The target is an adenosylmethionine decarboxylase from a viral metagenome, a member of an enzyme family involved in polyamine synthesis. The binder, a nanobody, addresses a site made of one helical face and the neighbouring loops and strands.

Target sequence: MFNNYESAGKHMVCDLKCIKNRELLNNCHLLKNMMKDICKKYDFQILNEVEHQFHPIGCTIIFLLAESHMSIHTFPEKQYISFDIYTCRQYNDNSVYTEIYNHIINRLDASEENSSVNIIERFF

Starting nanobody sequence: QLQLVESGGGLVQAGGSMRLSCAASGSKLTYTVGWHRQAPGKQRELVAAILGGSGLYDDSVKGRFTISRDNTKNTVYLQMNSLKVEDTAVYYCARYEYTGDVKYYWGQGTQVTVSS

Backbone model:
Amino acid sequence: MFNNYESAGKHMVCDLKCIKNRELLNNCHLLKNMMKDICKKYDFQILNEVEHQFHPIGCTIIFLLAESHMSIHTFPEKQYISFDIYTCRQYNDNSVYTEIYNHIINRLDASEENSSVNIIERFF
Amino acid sequence: QLQLVESGGGLVQAGGSMRLSCAASGSKLTYTVGWHRQAPGKQRELVAAILGGSGLYDDSVKGRFTISRDNTKNTVYLQMNSLKVEDTAVYYCARYEYTGDVKYYWGQGTQVTVSS
């Protein structure tokens, strides 16, 4: 059986590991600014933001976007961040996602070898 | 400085296979690398990339193409199976570098022509 589903966009999920940028990893404000810079560069409109700074360390930031969401969850004692973005936008190829990944992995100084990324197409 | 040289292109019949190579000199290919292609009259598009140790593929080539890297030879490969006429394009190797913004370093390209 062959199914023809209409694309509802793509969801990129990342495990960012062995992060060396401790200042950024431990600072919810700086992480939020990194997320806002990405949104500005790719013209994602932020409709609302939710964040929580955990004591003694770690934070969660979630942006509601006009066309889906972007989120970060940090585990500083593990040198780890979980990042994801879902957008219902249609792009000609996956370049936007590879560029966002490269932006984040370099800002965090995370390990290319140990980090992982998947792009999942969504369907109506 | 960094130079990328693609090779392995040519003429192949539909349903056939071909392997492209991208050899780098002047710098290591230890970061995000990918293959792009540009068909006549079309924009250059990302075909496959190595990110975080796994391959990411355009939907049009998923299951048919495989990207891999040999760090000891500083070379990236694109294995292309079950080729279709629609795969006809100039294929470019790219290294992505971040210096405050993402920059692309391109090779000169290699022509792949798939005949029916």

All structures and outcomes described here are model predictions, not experimental measurements. Residues are numbered sequentially along each chain, without an antibody numbering scheme.

The site centres on the target helix carrying Thr98 to Asn106, flanked by the target's Asn92–Asn94 loop, its Glu112–Ser115 loop and its strand bearing Val117 and Ile119. Every substitution is in the nanobody, and each variant is compared with its parent, the best design so far.

## Variant 1: positions 32, 101 and 104

Thr32→Ser, Asp101→Glu and Tyr104→Gln alter a hydrogen bond to target Asn102, a salt bridge to target Lys41 and a hydrogen bond to target Glu99, respectively. The variant is a far poorer predicted binder. The model finds no reliable placement for it, so contacts cannot explain the loss.

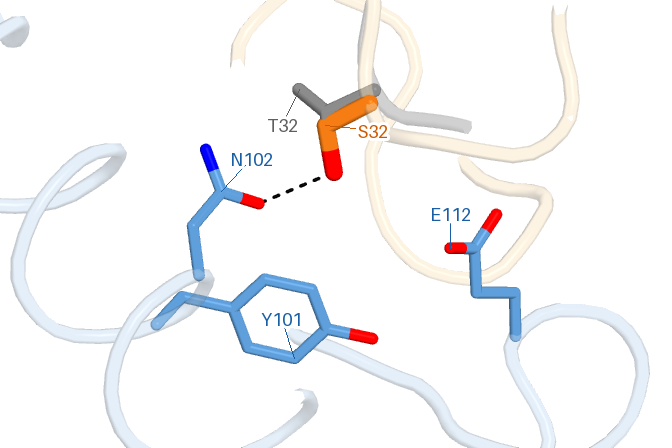
Thr32→Ser beside target Tyr101, Asn102 and Glu112, with the old side chain gray, the new one orange and target residues blue. Each close-up shows one of several predicted models, with close polar atoms joined by dashes; the text follows the consensus of the predictions, so the two can differ.

## Variant 2: positions 53, 101 and 102

Gly53→Arg in CDR2 joins Asp101→Glu and Val102→Gln in CDR3. The glycine grazes target Glu112, the aspartate pairs with target Lys41, and the valine rests on target Glu99. Predicted affinity is higher, and this becomes the parent.

Arg53 lies against target Glu113 and Asn114 and makes a backbone-to-backbone hydrogen bond with target Ser115, while binder Ser54 now bonds to the backbone of target Val117. Gln102 hydrogen-bonds to target Asn102 as binder Thr32 stops doing so. These gains may outweigh the lost salt bridge, though no substitution can be credited alone.

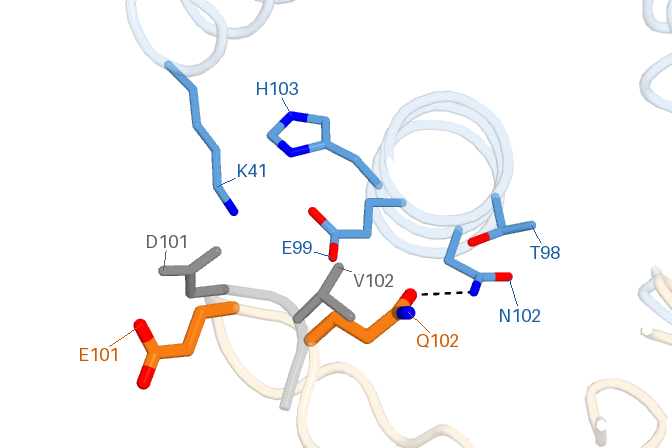
Val102→Gln and Asp101→Glu with target Lys41, Glu99 and Asn102.

## Variant 3: positions 55 and 56

Gly55→Thr changes a residue with no stable contact, and Leu56→Ile one that touches target Asn94 and Ile119. The variant ranks higher and is carried forward. Ile56 keeps both partners and adds target Thr98, while Thr55 stays unengaged. Branching nearer the backbone may fit better between helix and strand, although the threonine could also help by shaping CDR2.

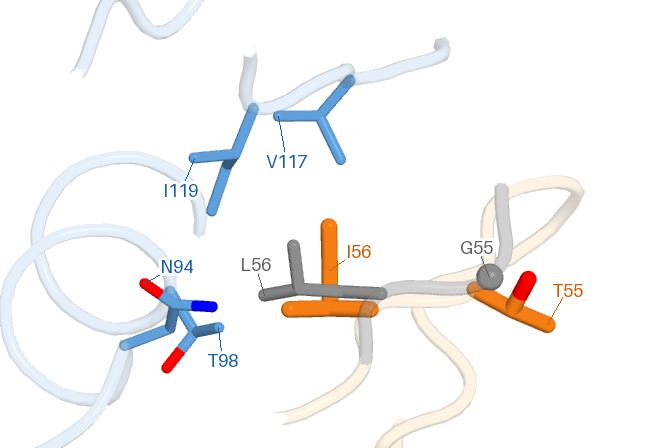
Leu56→Ile and Gly55→Thr with target Asn94, Thr98 and Ile119.

## Variant 4: positions 32, 53 and 54

Thr32→Val, Arg53→Lys and Ser54→Ile come together. Thr32 hardly reaches the target, Arg53 leans on target Asn114, and Ser54 bonds to the backbone of target Val117. By the model, binding is much less likely, and no dependable pose emerges. Isoleucine is bulky and lacks a hydroxyl, so it may be unable to replace serine against the strand.

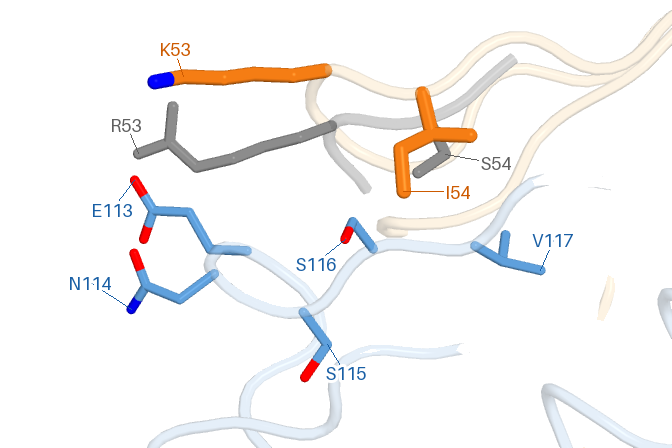
Arg53→Lys and Ser54→Ile, laid onto the parent's pose, with target Glu113 through Val117.

## Variant 5: positions 52 and 57

Gly52→Asp adds a side chain where the binder brushes target Glu112. Tyr57→Phe alters a residue whose backbone bonds to target Asn94. The variant ranks far lower and cannot be placed with confidence. Phenylalanine could keep a backbone bond, so the likelier cause is the aspartate, which removes glycine's flexibility and brings negative charge to an acidic loop.

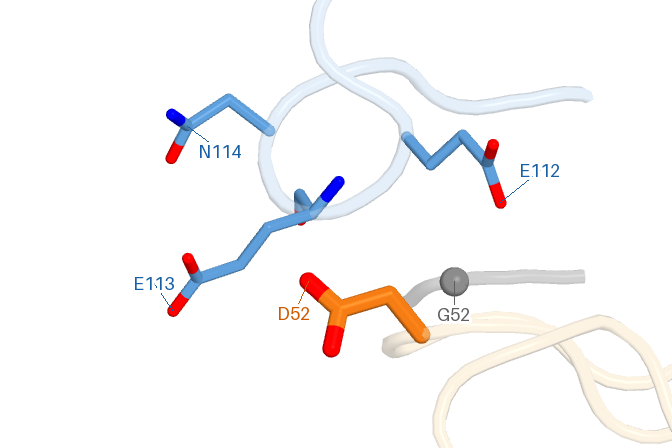
Gly52→Asp, laid onto the parent's pose, with target Glu112, Glu113 and Asn114.

## Variant 6: positions 56 and 102

Ile56→Leu restores the original residue beside target Asn94, Thr98 and Ile119, and Gln102→Phe replaces a hydrogen-bond partner of target Asn102. Predicted affinity is lower. Leu56 retains only target Ile119, while Phe102 covers target Glu99, Asn102 and His103 without the hydrogen bond. Either loss could outweigh the new bonds made by binder Thr32 and Arg53.

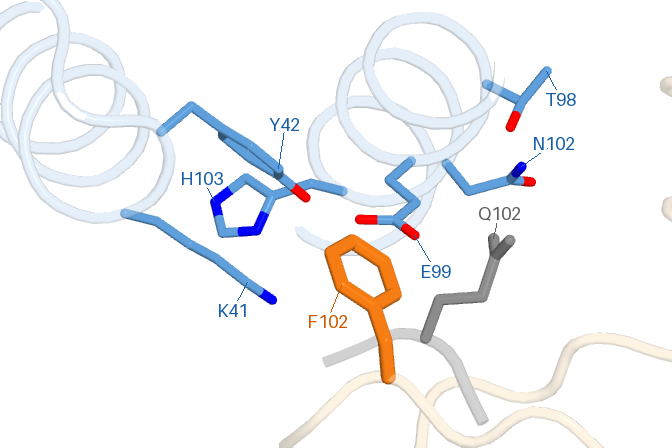
Gln102→Phe with target Glu99, Asn102 and His103.

## Variant 7: positions 51, 54 and 101

This variant combines Leu51→Ile, Ser54→Asn and Glu101→Lys. Leu51 nestles among target Thr98, Tyr101 and Val117, Ser54 bonds to that valine, and Glu101 skims target Lys41. The result is a much poorer predicted binder.

Asn54 adds a bond to the backbone of target Ser115, but Ile51 loses target Val117 and Lys101 has no steady partner. Looser hydrophobic packing or repulsion from target Lys41 may be responsible. An extra hydrogen bond does not guarantee improvement.

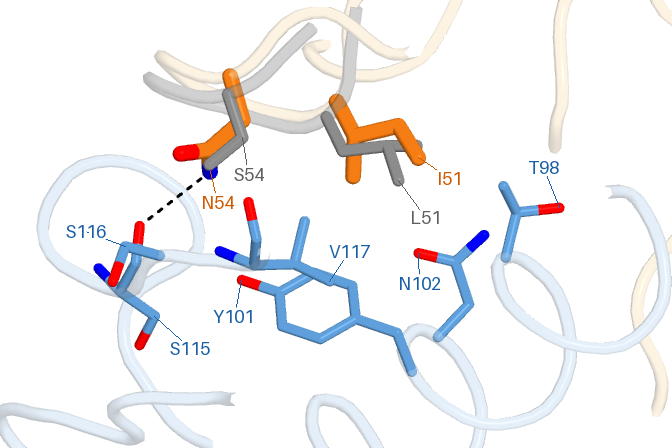
Ser54→Asn and Leu51→Ile with target Thr98, Tyr101, Ser115 and Val117.

## Variant 8: positions 53, 56 and 102

Arg53→Gly removes the side chain lying by target Asn114, while Ile56→Leu and Gln102→Phe again alter contacts with target Thr98 and Asn102. The variant ranks lower. Gly53 only grazes the target loop, Leu56 trades target Asn94 and Thr98 for Val117, and Phe102 lacks glutamine's hydrogen bond. The latter two substitutions already rank lower as a pair, so arginine's own contribution remains uncertain.

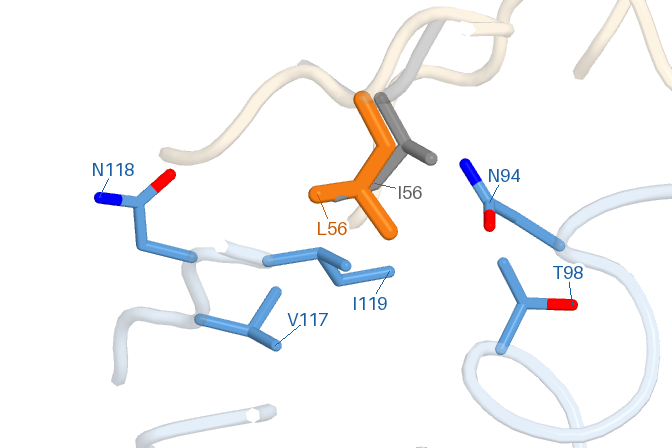
Ile56→Leu with target Asn94, Thr98, Val117 and Ile119.

## Variant 9: positions 54 and 98

Ser54→Trp enlarges the residue bonded to target Val117. Tyr98→Val shortens one that hydrogen-bonds to target His103 and lies against target Asn106. Predicted affinity is far lower, with no convincing complex. Crowding at the strand and lost reach along the helix are both plausible causes.

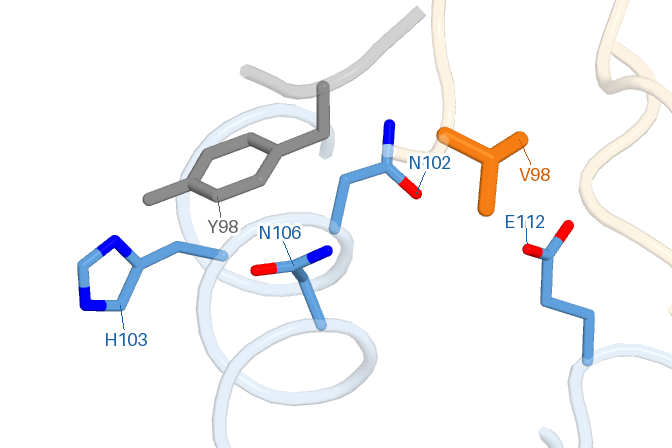
Tyr98→Val, laid onto the parent's pose, with target Asn102, His103 and Asn106.

## Variant 10: positions 31, 32 and 54

Tyr31→Asp and Thr32→Gln in CDR1 accompany Ser54→Pro. Tyr31 covers target Glu112 and Glu113, Thr32 lightly touches target Asn102 and Glu112, and Ser54 bonds to target Val117. The variant ranks far lower and has no trustworthy pose. Aspartate may repel the glutamates, and proline both removes the hydroxyl and constrains the backbone.

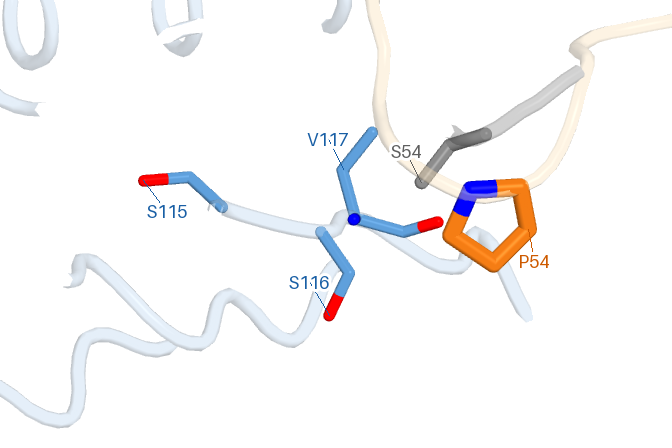
Ser54→Pro, laid onto the parent's pose, with target Ser115, Ser116 and Val117.

## Variant 11: positions 53 and 57

Arg53→His changes the contact with target Asn114, and Tyr57→Asn the residue bonded through its backbone to target Asn94. The model rates binding less likely. His53 shifts to target Glu113 and bonds to its backbone, while Asn57 preserves the existing bond. The contacts offer no clear explanation, though mostly neutral histidine may suit the acidic loop less well than arginine.

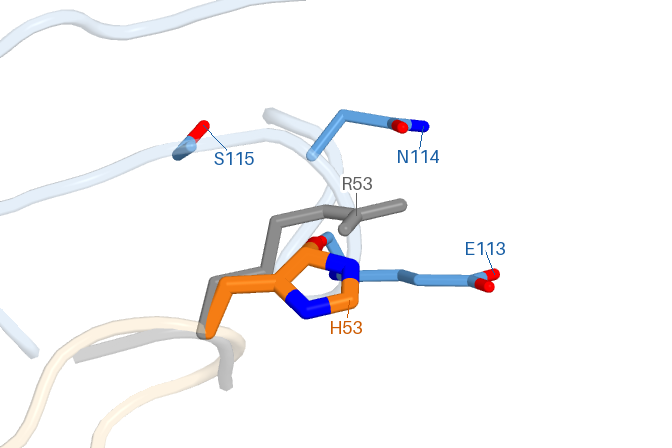
Arg53→His with target Glu113, Asn114 and Ser115.

## Variant 12: positions 51, 52 and 58

Leu51→Glu, Gly52→Lys and Asp58→Pro all fall in CDR2. The leucine sits against target Thr98, Tyr101 and Val117, whereas the other two only skim target loops. This is a far poorer predicted binder, with no reliable placement. Burying a charge on a largely hydrophobic patch is probably costly, and the other substitutions may distort CDR2.

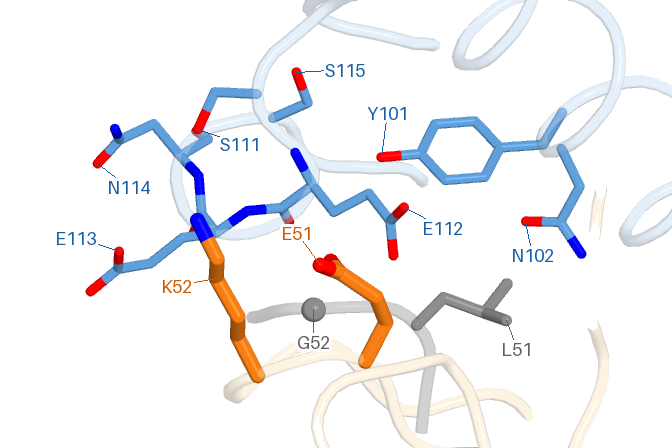
Leu51→Glu and Gly52→Lys, laid onto the parent's pose, with target Tyr101, Asn102 and Glu112.

## Variant 13: positions 31 and 51

Tyr31→Ile removes the ring over target Glu112 and Glu113, while Leu51→Tyr introduces one among target Thr98, Tyr101 and Val117. Predicted affinity is much lower. Ile31 keeps both partners. Tyr51 hydrogen-bonds to target Thr98 but loses target Val117, and binder Ile56 leaves target Asn94. Ile51 also loses that valine in variant 7, suggesting that leucine's shape matters.

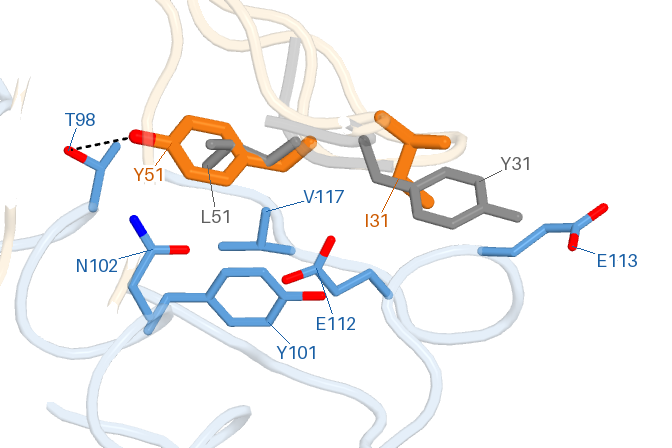
Leu51→Tyr and Tyr31→Ile with target Thr98, Tyr101, Glu112, Glu113 and Val117.

## Variant 14: positions 32, 96 and 103

Thr32→Asn and Tyr96→Phe change residues in marginal contact with target Asn102, and Lys103→Tyr one with no stable contact. The variant ranks lower. Asn32 bonds to target Asn102 and Glu112, Phe96 meets target Thr98 and Asn102, and Tyr103 bonds to target Tyr42 and His103. However, binder Gln102 loses target Glu99 and Asn102, so the new contacts may displace more valuable ones.

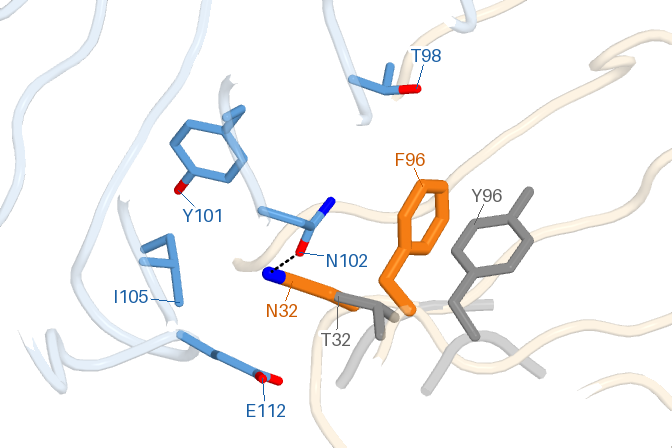
Thr32→Asn and Tyr96→Phe with target Thr98, Asn102 and Glu112.

## Variant 15: positions 32 and 96

Thr32→Ser is paired with Tyr96→Phe. Both old residues graze target Asn102, and the threonine also grazes target Glu112. The variant is a better predicted binder and becomes the parent.

Ser32 hydrogen-bonds to target Glu112, Phe96 remains peripheral, and binder Tyr98 gains contact with target Asn102. Trimming a methyl and a hydroxyl may let the surfaces settle together. Both substitutions appear earlier in lower-ranked variants, which shows how little a combined result says about each member.

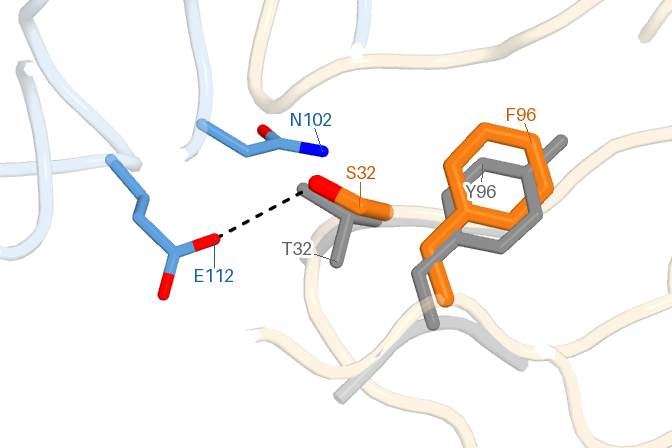
Thr32→Ser and Tyr96→Phe with target Asn102 and Glu112.

## Variant 16: positions 98 and 102

Tyr98→Leu and Gln102→Glu replace hydrogen-bond partners of target His103 and Asn102, respectively. Binding is less likely, by the model. Leu98 leaves target His103 and reaches target Glu112, while Glu102 turns to bond with target His103 and Asn106. Repulsion from target Glu99, against which the neutral glutamine rests, may drive this rearrangement.

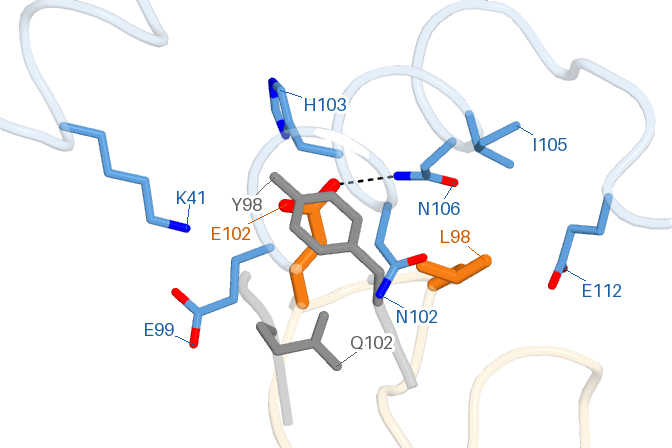
Tyr98→Leu and Gln102→Glu with target Glu99, Asn102, His103 and Asn106.

## Variant 17: positions 32 and 52

Ser32→Tyr and Gly52→Asn enlarge two residues at target Glu112, the first hydrogen-bonded to it and the second just within reach. The variant ranks far lower. Asn52 bonds to the target loop's backbone, but Tyr32 loses serine's bond, binder Tyr31 leaves target Glu113, and binder Gln102 loses its bond to target Asn102. The added bulk probably disturbs neighbouring contacts.

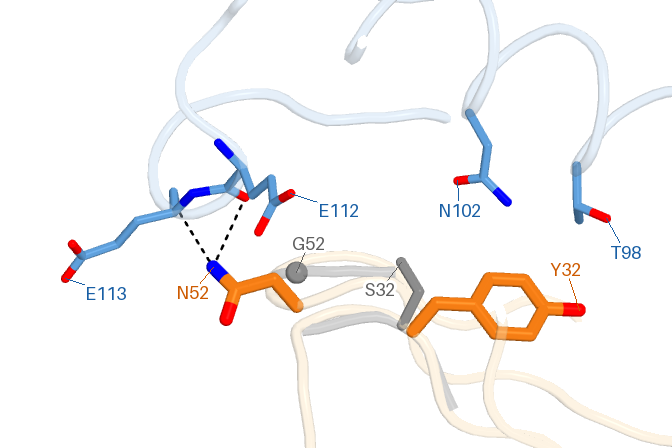
Ser32→Tyr and Gly52→Asn with target Asn102, Glu112 and Glu113.

## Variant 18: positions 31 and 57

Tyr31→His shrinks the ring lying on target Glu112 and Glu113, and Tyr57→Asn again changes the residue bonded to target Asn94. Predicted affinity is lower. His31 scarcely reaches target Glu112, and binder Ile56 loses target Thr98, although Asn57 keeps its backbone bond. Reduced packing is a likely cause. With Asn57 in two poorer variants, tyrosine may also support CDR2 indirectly.

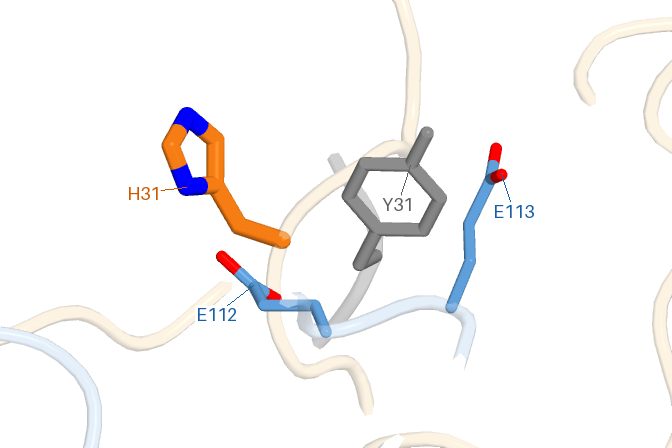
Tyr31→His with target Glu112 and Glu113.

## The resulting design

Variant 15 is the best overall and ranks far higher than the start, with a confidently predicted interface. It carries Thr32→Ser, Gly53→Arg, Gly55→Thr, Leu56→Ile, Tyr96→Phe, Asp101→Glu and Val102→Gln.

Final nanobody sequence: QLQLVESGGGLVQAGGSMRLSCAASGSKLTYSVGWHRQAPGKQRELVAAILGRSTIYDDSVKGRFTISRDNTKNTVYLQMNSLKVEDTAVYYCARFEYTGEQKYYWGQGTQVTVSS

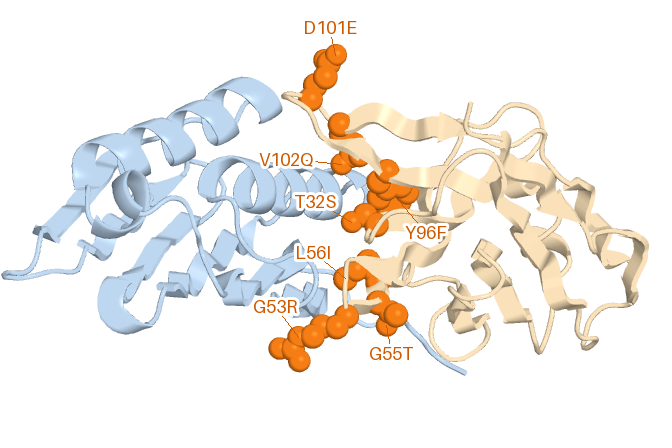
The final complex, with the target pale blue, the binder pale orange and side chains that differ from the start as orange spheres.

## What the target wants

The predictions favor an aliphatic centre in CDR2, with Leu51 against target Thr98, Tyr101 and Val117, and Ile56 against target Asn94, Thr98 and Ile119. Small, polar Ser54 bonds to the target strand, while the backbones of binder Leu46 and Tyr57 hold target Asp93 and Asn94.

At the target's acidic loop, they favor aromatic Tyr31, a small hydroxyl at Ser32, no side chain at Gly52 and the long, positive Arg53. Along the helix, they favor neutral hydrogen-bonding groups: Tyr98 for target His103, Gln102 for target Asn102 and Tyr104 for target Glu99.

Because the substitutions come in groups, these preferences are inferences. The predictions argue against bulk at binder positions 32, 52 and 54, negative charge at 31, 51, 52 and 102, replacing Leu51, and adding contacts at the expense of those that already carry the interface.